Biochemist: A tryptophan on one of its helices marks the site on our target, an SCP domain-containing protein from Roseibacillus. The binder is a nanobody, numbered sequentially along its chain.

Target: MLSLAFLLTSCGTKTVPVARLGASEQSLLTAINQYRKELGKSALEPSADLTDLAHKDALRRVTTGGGYVDHRQETGYERMLTLAGKVQGGEDYGSRLLEHWKKNPVQRAWLEGNYAGVGVGTAAATSGAETGVVLLGGFSGGI

Starting nanobody: EVQLVESGGGLVQAGGSLRLSCVASGITIRLDNMAWYRQPPGNERDWVATIYLGKTYYADSVKGRFTVSRDNAKNTLYLQMNSLEPEDTATYYCWDHQYDIWGQGTLVTVSS

A model of the two together, with the target as the first chain:
């Protein structure tokens, strides 16, 4: 039971190591967790199931131009907050998207909250713009 | 197709009032999960006001002068702007959090 499957299958995967995320997802999560650390808050640790949904949501926004998806029904959380945004990909992607969300005090408060589950996903368009999605699941919301 | 369309902008003297409208079409949008932003000429887009789960929030520069309201029957979000000042001159945008979509904007010019 100490195979790679123990890390992925036999106990299930509830969190995703940062190194297994894509580059833009790592950049985004790192920026968020650095911000949280500056405020004395614990790091968010993404789960595999919410991260898969966040990636699919980001891809959908890129391919179809958006649309509403209620992820609560897929996951069983009582509350689900979605942080979404789009900035040019590349260097400092996570920091630039984080600054966009921090301008709005509701989205800023969501970055500072406590959650039972977190997902992080990104998707790039051919233009180089990258959509980022963070799913925040729990039983109490931010604002 | 989801669209947000702002209207109600125009030229107004300092101290005057305007009401902006944001009409959402193509989907059922939650009018209690939206925001107003503005972009002054030559500057970056900046946050103005948010409505979330029935609560409203305002940037310090507009508190007491601007009010967000909604009419669910018309699928419309409003921004009432009173006591306008020249620094309120900007293109105003509504934004939907869940869809991450913006309107085209409506220009407000406040003359001294």
């Amino acid at each position: 039971m100490l195979s790679l499957a123990f890390l992925l299958t036999s106990c299930g995967t509830k969190t995703v190591p940062v190194a297994r995320l894509g580059a833009s997802e790592q950049s985004l999560l790192t920026a968020i967790n650095q911000y949280r650390k500056e405020l004395g808050k614990s790091a968010l640790e993404p789960s595999a199931d919410l991260t898969d949904l966040a990636h699919k949501d980001a891809l959908r926004r890129v391919t179809t131009g958006g649309g509403y998806v209620d992820h609560r029904q897929e996951t069983g959380y009582e509350r689900m907050l979605t942080l979404a945004g789009k900035v040019q990909g590349g260097e400092d992607y996570g920091s630039r998207l984080l600054e966009h969300w921090k301008k709005n005090p509701v989205q800023r408060a969501w970055l500072e909250g406590n959650y039972a589950g977190v997902g992080v996903g990104t998707a790039a368009a051919t233009s180089g713009a990258e959509t980022g999605v963070v799913l925040l699941g729990g039983f109490s919301g931010g604002i | 197709e989801v669209q947000l369309v702002e209207s109600g902008g125009g030229l107004v003297q300092a101290g005057g009032s305007l009401r902006l409208s944001c009409v959402a079409s193509g989907i059922t949008i939650r009018l209690d999960n939206m925001a107003w932003y503005r972009q002054p000429p030559g500057n970056e887009r900046d946050w103005v006001a948010t409505i979330y789960l029935g609560k409203t929030y305002y940037a310090d520069s507009v508190k007491g002068r601007f009010t967000v309201s909604r009419d669910n029957a018309k699928n419309t979000l409003y921004l009432q702007m009173n006591s306008l000042e020249p620094e309120d001159t900007a293109t105003y945008y509504c934004w939907d959090h869940q869809y991450d979509i913006w309107g085209q904007g409506t220009l407000v010019t406040v003359s001294s």

Structural biologist: That tryptophan is the target's W110, near V106 and Q107. All structures and binding changes here are computed, not measured. Each mutant is compared with the reference, the best design so far.

Biochemist: The nanobody's Y52, in CDR2, rests against target V106 and W110. Does Y52W change its hold?

Structural biologist: It is predicted to lose hold. No reliable pose emerges, so I can only suggest that the larger ring fits poorly among its present neighbours.

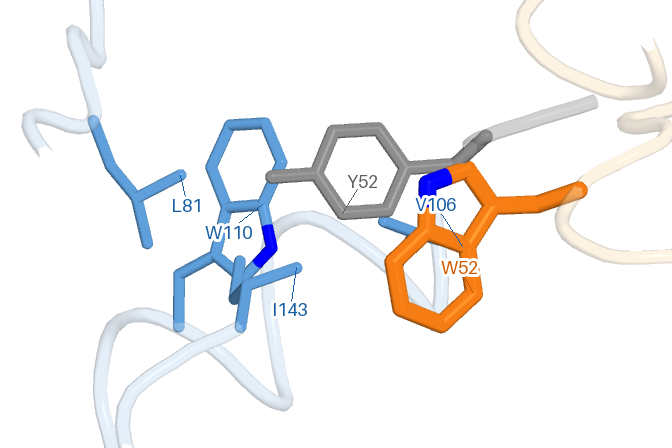
Y52W near target V106 and W110, with the old side chain gray, the new one orange and target residues blue. Here and below, any dashes link polar atoms that lie close in one sampled model; a bond that most other predictions lack is treated as absent in the text.

Biochemist: Q98, in CDR3, touches target Y68. What does Q98W do to engagement?

Structural biologist: It probably strengthens it. W98 still meets Y68 and adds a hydrogen bond between its backbone and that of target G67. The broad ring may settle CDR3 against this loop. This becomes the reference.

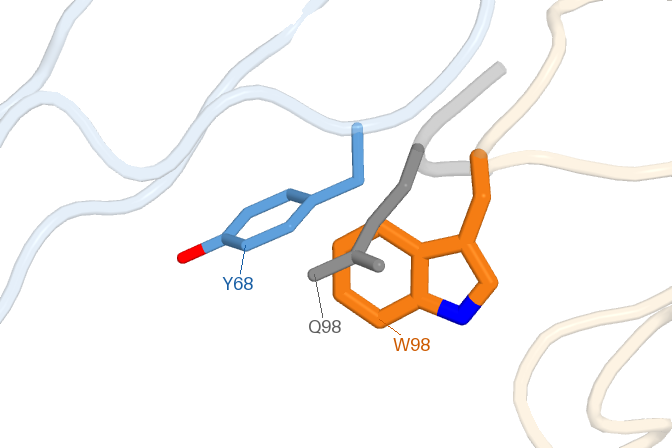
Q98W beside target Y68.

Biochemist: Next door, Y99 lies against target G66 and G67. Should Y99F enhance or reduce affinity?

Structural biologist: Neither is expected, so the reference stays. F99 keeps only G67, and framework Y37 loses its hydrogen bond to target N104. Still, the hydroxyl at 99 seems dispensable.

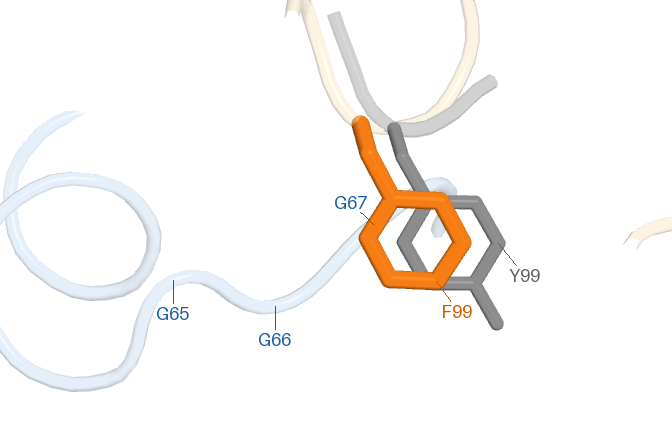
Y99F beside target G65, G66 and G67.

Biochemist: N33, in CDR1, only grazes target Q107 and W110, while Y52 meets V106 and W110. Does N33L+Y52W improve affinity?

Structural biologist: Yes, predicted affinity rises greatly, and both edits carry forward. L33 and W52 each contact V106 and W110, and the backbone of W98 bonds to target R61. Since Y52W alone fared worse earlier, leucine probably helps by covering this hydrophobic patch, though it is never tested alone.

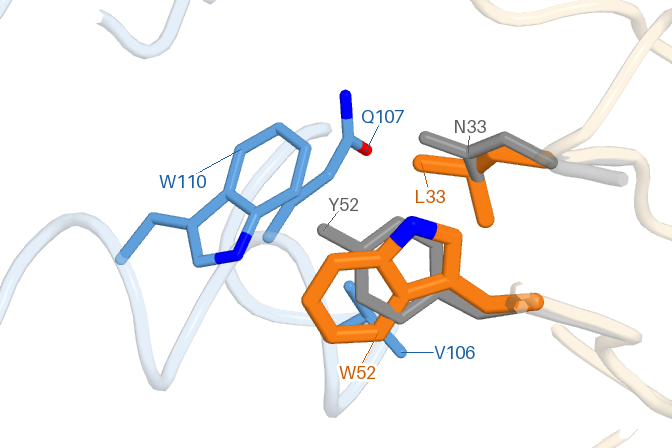
N33L+Y52W around target V106, Q107 and W110.

Biochemist: CDR3's D100 sits on the target strand at A84 and G85. Does D100F alter the grip?

Structural biologist: The predicted grip is far weaker. F100 additionally reaches target K86 and H100, but the Y37 bond to N104 disappears. Extra contacts don't ensure a better fit; perhaps the ring is too bulky here.

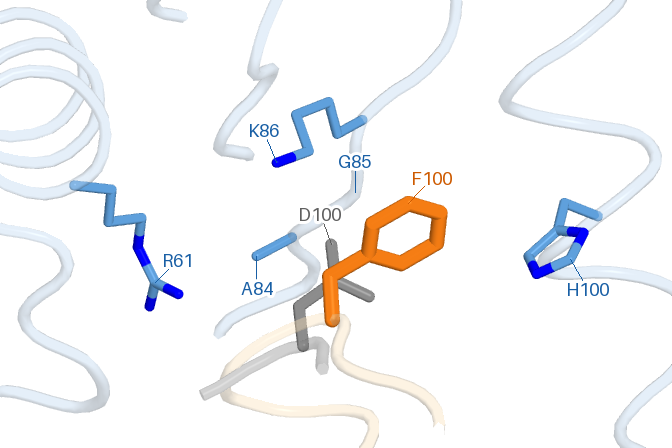
D100F near target A84, G85, K86 and H100.

Biochemist: CDR2's Y57 touches target V106. CDR3's H97 contacts W110 and hydrogen-bonds to the target backbone at T82. What follows from Y57M+H97Y?

Structural biologist: Probably weaker engagement. M57 adds target P105, and Y97 adds Y68 while keeping the T82 bond. However, W98 loses its bond to R61, and Y99 leaves G66. CDR3 may shift, but neither edit can be singled out.

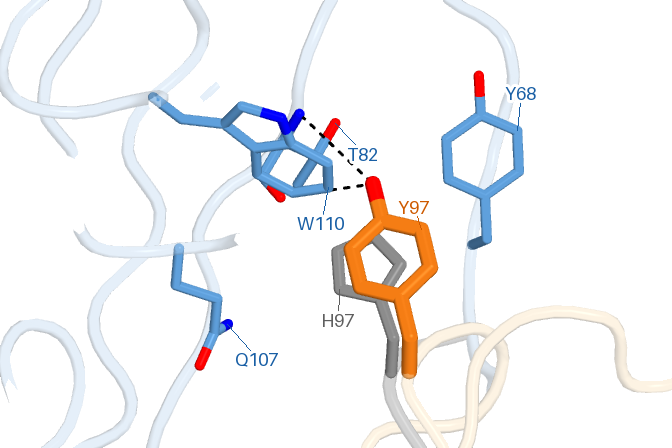
H97Y among target Y68, T82, Q107 and W110.

Biochemist: L33 covers target V106 and W110. Is L33D likely to enhance affinity or reduce it?

Structural biologist: A large reduction is expected. D33 scarcely reaches W110, and framework E44 loses its salt bridge to target K103. A carboxylate is costly to strip of water and presumably gains little from this nonpolar patch.

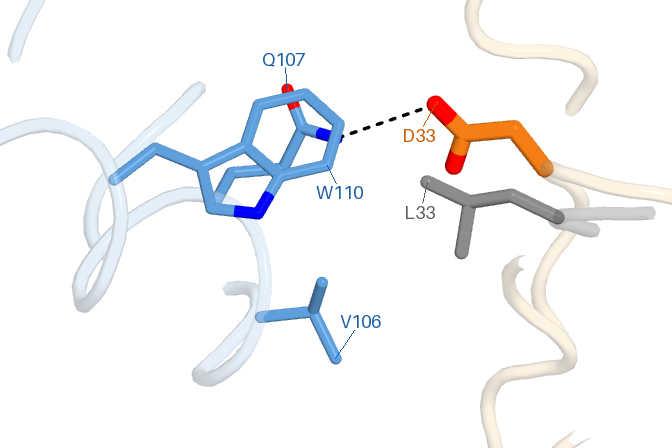
L33D facing target V106, Q107 and W110.

Biochemist: With L33 on that patch and Y99 on the target's glycines, does L33N+Y99P raise affinity?

Structural biologist: No, predicted affinity falls steeply, and the pose is uncertain. This restores the N33 and W52 pairing that fared poorly before, and proline may also constrain CDR3.

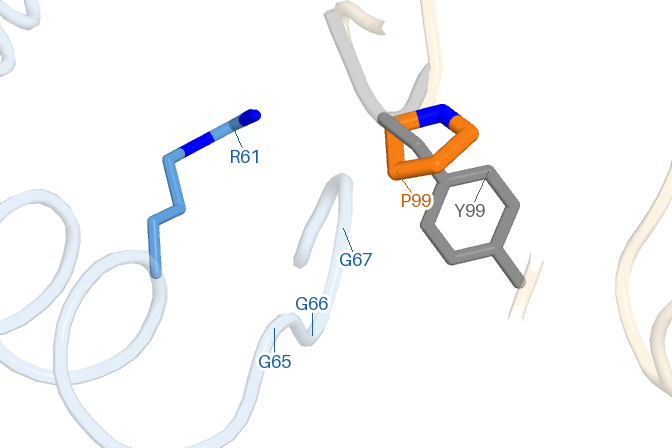
Y99P, overlaid on the earlier design's pose, near target R61, G66 and G67.

Biochemist: Y57 leans on target V106. Does the nanobody hold differently with Y57S?

Structural biologist: Its modelled hold weakens. Serine merely brushes target P105 and is probably too short to cover V106. A new contact between CDR1's I29 and target Y68 doesn't compensate.

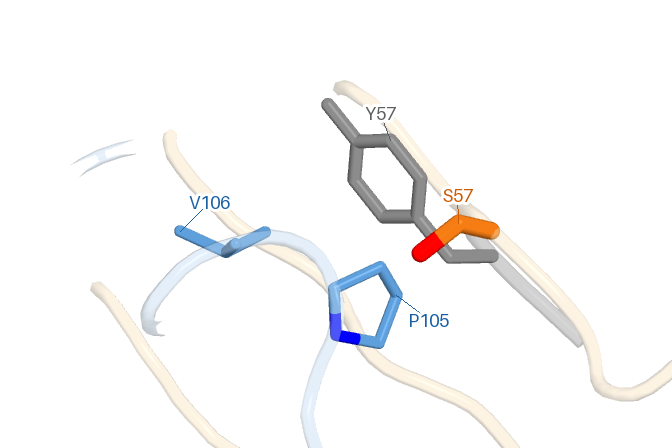
Y57S beside target P105 and V106.

Biochemist: CDR2's T50 hydrogen-bonds to target N104, L33 covers the hydrophobic patch, and Y99 meets the glycines. How does L33R+T50R+Y99D affect engagement?

Structural biologist: It is probably far weaker, with no dependable pose. Arginines may suit neither the patch nor the vicinity of the target's positive K103, but the three effects can't be separated.

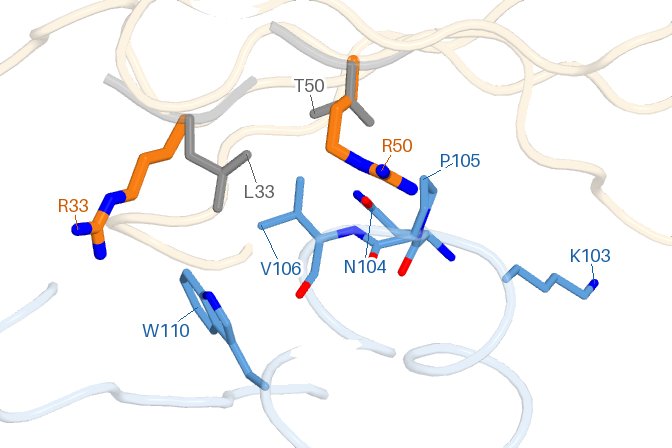
L33R+T50R, overlaid on the earlier design's pose, near target K103, N104, V106 and W110.

Biochemist: W52 contacts target V106 and W110, W98 engages R61 and Y68, and Y99 lies on the glycines. Which way should W52D+W98F+Y99R move affinity?

Structural biologist: It is expected to fall sharply. The complex can't be placed with confidence. Charge against the hydrophobic patch is one possible cause, as is arginine near R61.

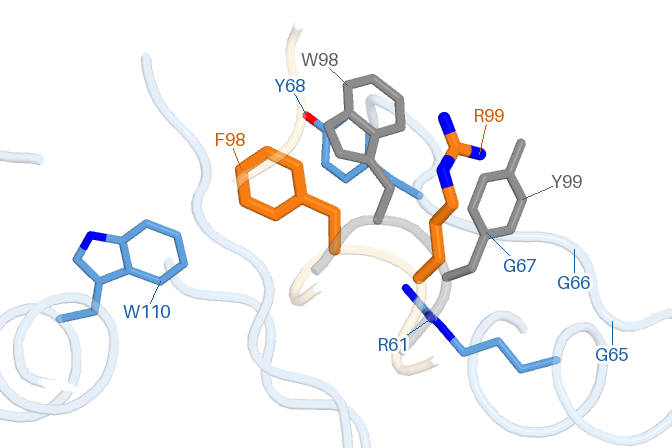
W98F+Y99R, overlaid on the earlier design's pose, near target R61, G67 and Y68.

Biochemist: Take W52 and Y99 again, plus D100 on target A84 and G85. Does W52E+Y99R+D100S improve affinity?

Structural biologist: No, a large drop is predicted, again without a trustworthy pose. The last mutant also has an acid at 52 and arginine at 99, which makes both suspect without isolating either.

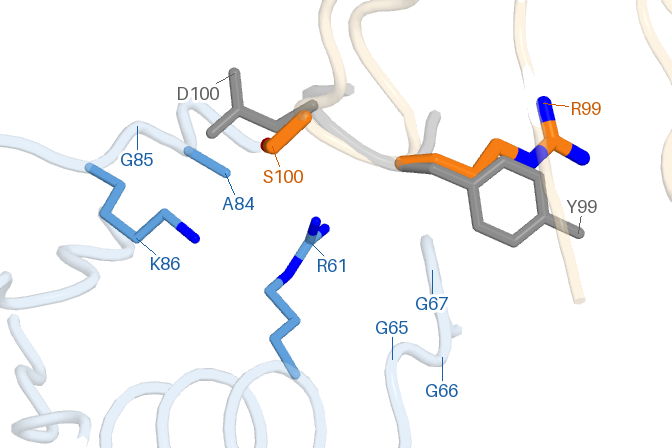
Y99R+D100S, overlaid on the earlier design's pose, near target R61, G67, A84 and G85.

Biochemist: T50 has that hydrogen bond to target N104. Does T50L by itself change the hold?

Structural biologist: Yes, the computed hold is much weaker. Leucine touches target P105 and V106 but cannot make the bond. This spot apparently wants a small polar side chain.

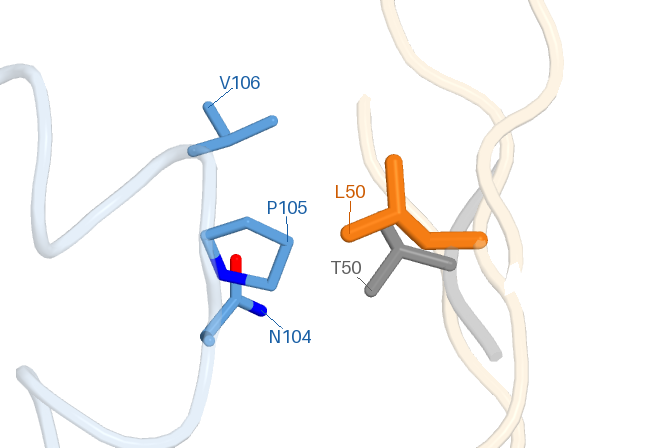
T50L beside target N104, P105 and V106.

Biochemist: Y57 touches target V106, and D100 touches A84 and G85. What engagement do you predict for Y57F+D100L?

Structural biologist: Probably weaker. Both new residues keep those partners, and the nanobody's W95 and H97 gain target H100 and L83, respectively. The Y37 bond to N104 goes, as with D100F, but Y99F loses it harmlessly, so the contacts don't settle the cause.

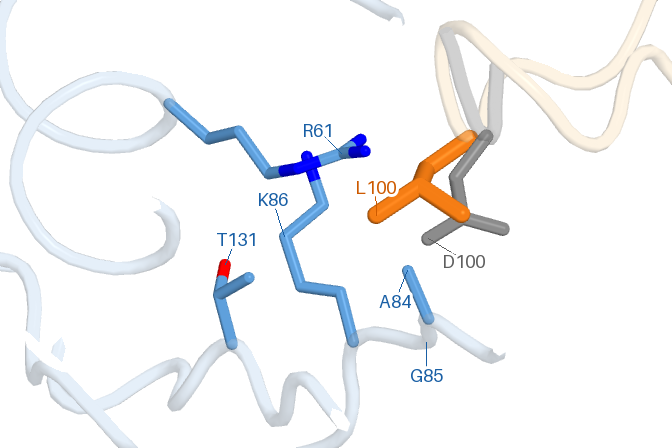
D100L near target R61, A84 and G85.

Biochemist: L33 and W52 share target V106 and W110, and Y99 contacts G66 and G67. Should L33F+W52Y+Y99G enhance or reduce affinity?

Structural biologist: It is expected to enhance it, and this becomes the reference. F33 spans target N104, V106, Q107 and W110, Y52 keeps both partners, and the backbone of G99 bonds to R61. The nanobody's R30 also gains target Y68, while H97 gains L83 and Q107. Broader coverage and a more pliable CDR3 may both contribute.

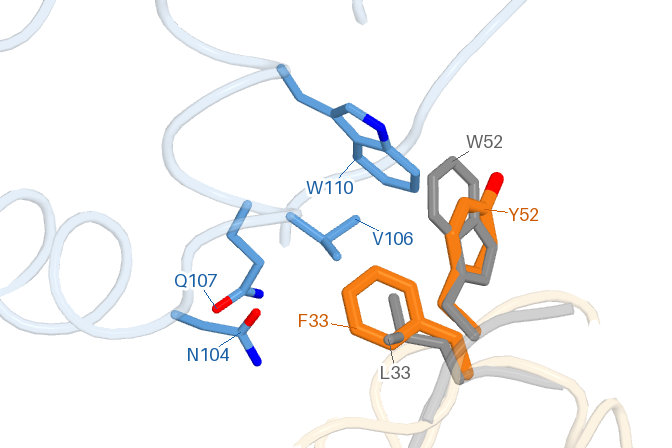
L33F+W52Y around target N104, V106, Q107 and W110.

Biochemist: The restored Y52 sits on target V106 and W110. Does Y52F improve affinity?

Structural biologist: No, predicted affinity is steady, and the reference keeps tyrosine. F52 has the same partners, suggesting that the ring matters more than the hydroxyl.

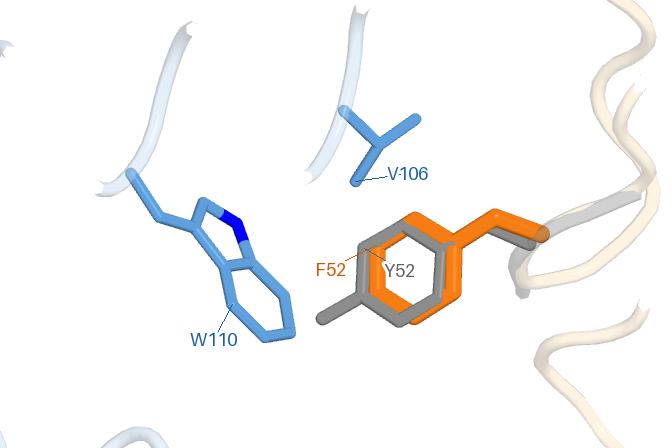
Y52F against target V106 and W110.

Biochemist: In CDR3, W95 touches target Q107, W98 bonds to R61 and contacts Y68, T82 and W110, and D100 meets A84 and G85. Does W95L+W98D+D100Y change the hold?

Structural biologist: It is predicted to loosen. D98 gains a salt bridge to R61 and a backbone hydrogen bond with Q107, and Y100 bonds to target T131. But L95 only skims target H100, residue 98 leaves W110, and the Y37–N104 and H97–T82 bonds vanish. The new polar links may not repay those losses and the removal of two tryptophans.

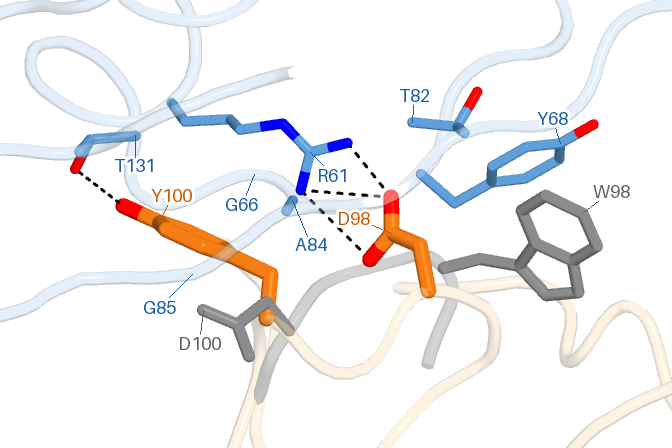
W98D+D100Y among target R61, Y68, T82, A84 and T131.

Biochemist: Which design comes out best overall?

Structural biologist: The one carrying N33F+Q98W+Y99G relative to the start. It is predicted to bind far better, with a confidently modelled interface.

Final nanobody: EVQLVESGGGLVQAGGSLRLSCVASGITIRLDFMAWYRQPPGNERDWVATIYLGKTYYADSVKGRFTVSRDNAKNTLYLQMNSLEPEDTATYYCWDHWGDIWGQGTLVTVSS

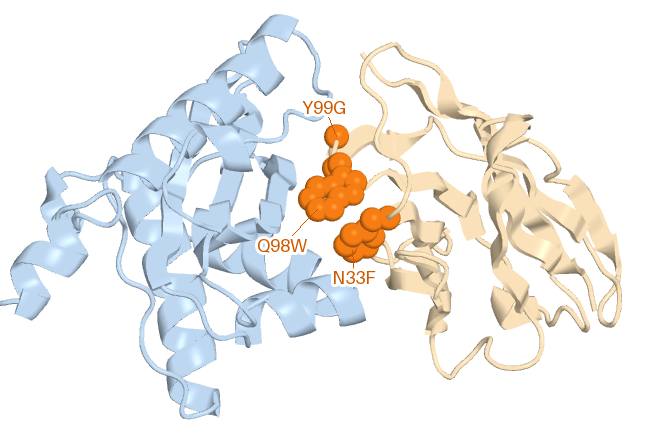
The final complex, with the target pale blue, the nanobody pale orange and side chains that differ from the start as orange spheres.

Biochemist: So what does this target want from a binder?

Structural biologist: The predictions favor hydrophobic cover for its V106 and W110: phenylalanine or leucine at nanobody position 33, an aromatic ring at 52, and tyrosine at 57 beside V106. In CDR3 they favor tryptophan at 98 against target Y68, with backbone hydrogen bonds from 98 and 99 to R61, so 99 can be glycine. Keep T50 for its bond to target N104, along with H97 and D100 at the target strand. Avoid charge at 33 and probably at 52, serine at 57, and bulky hydrophobic replacements at 50 and 100.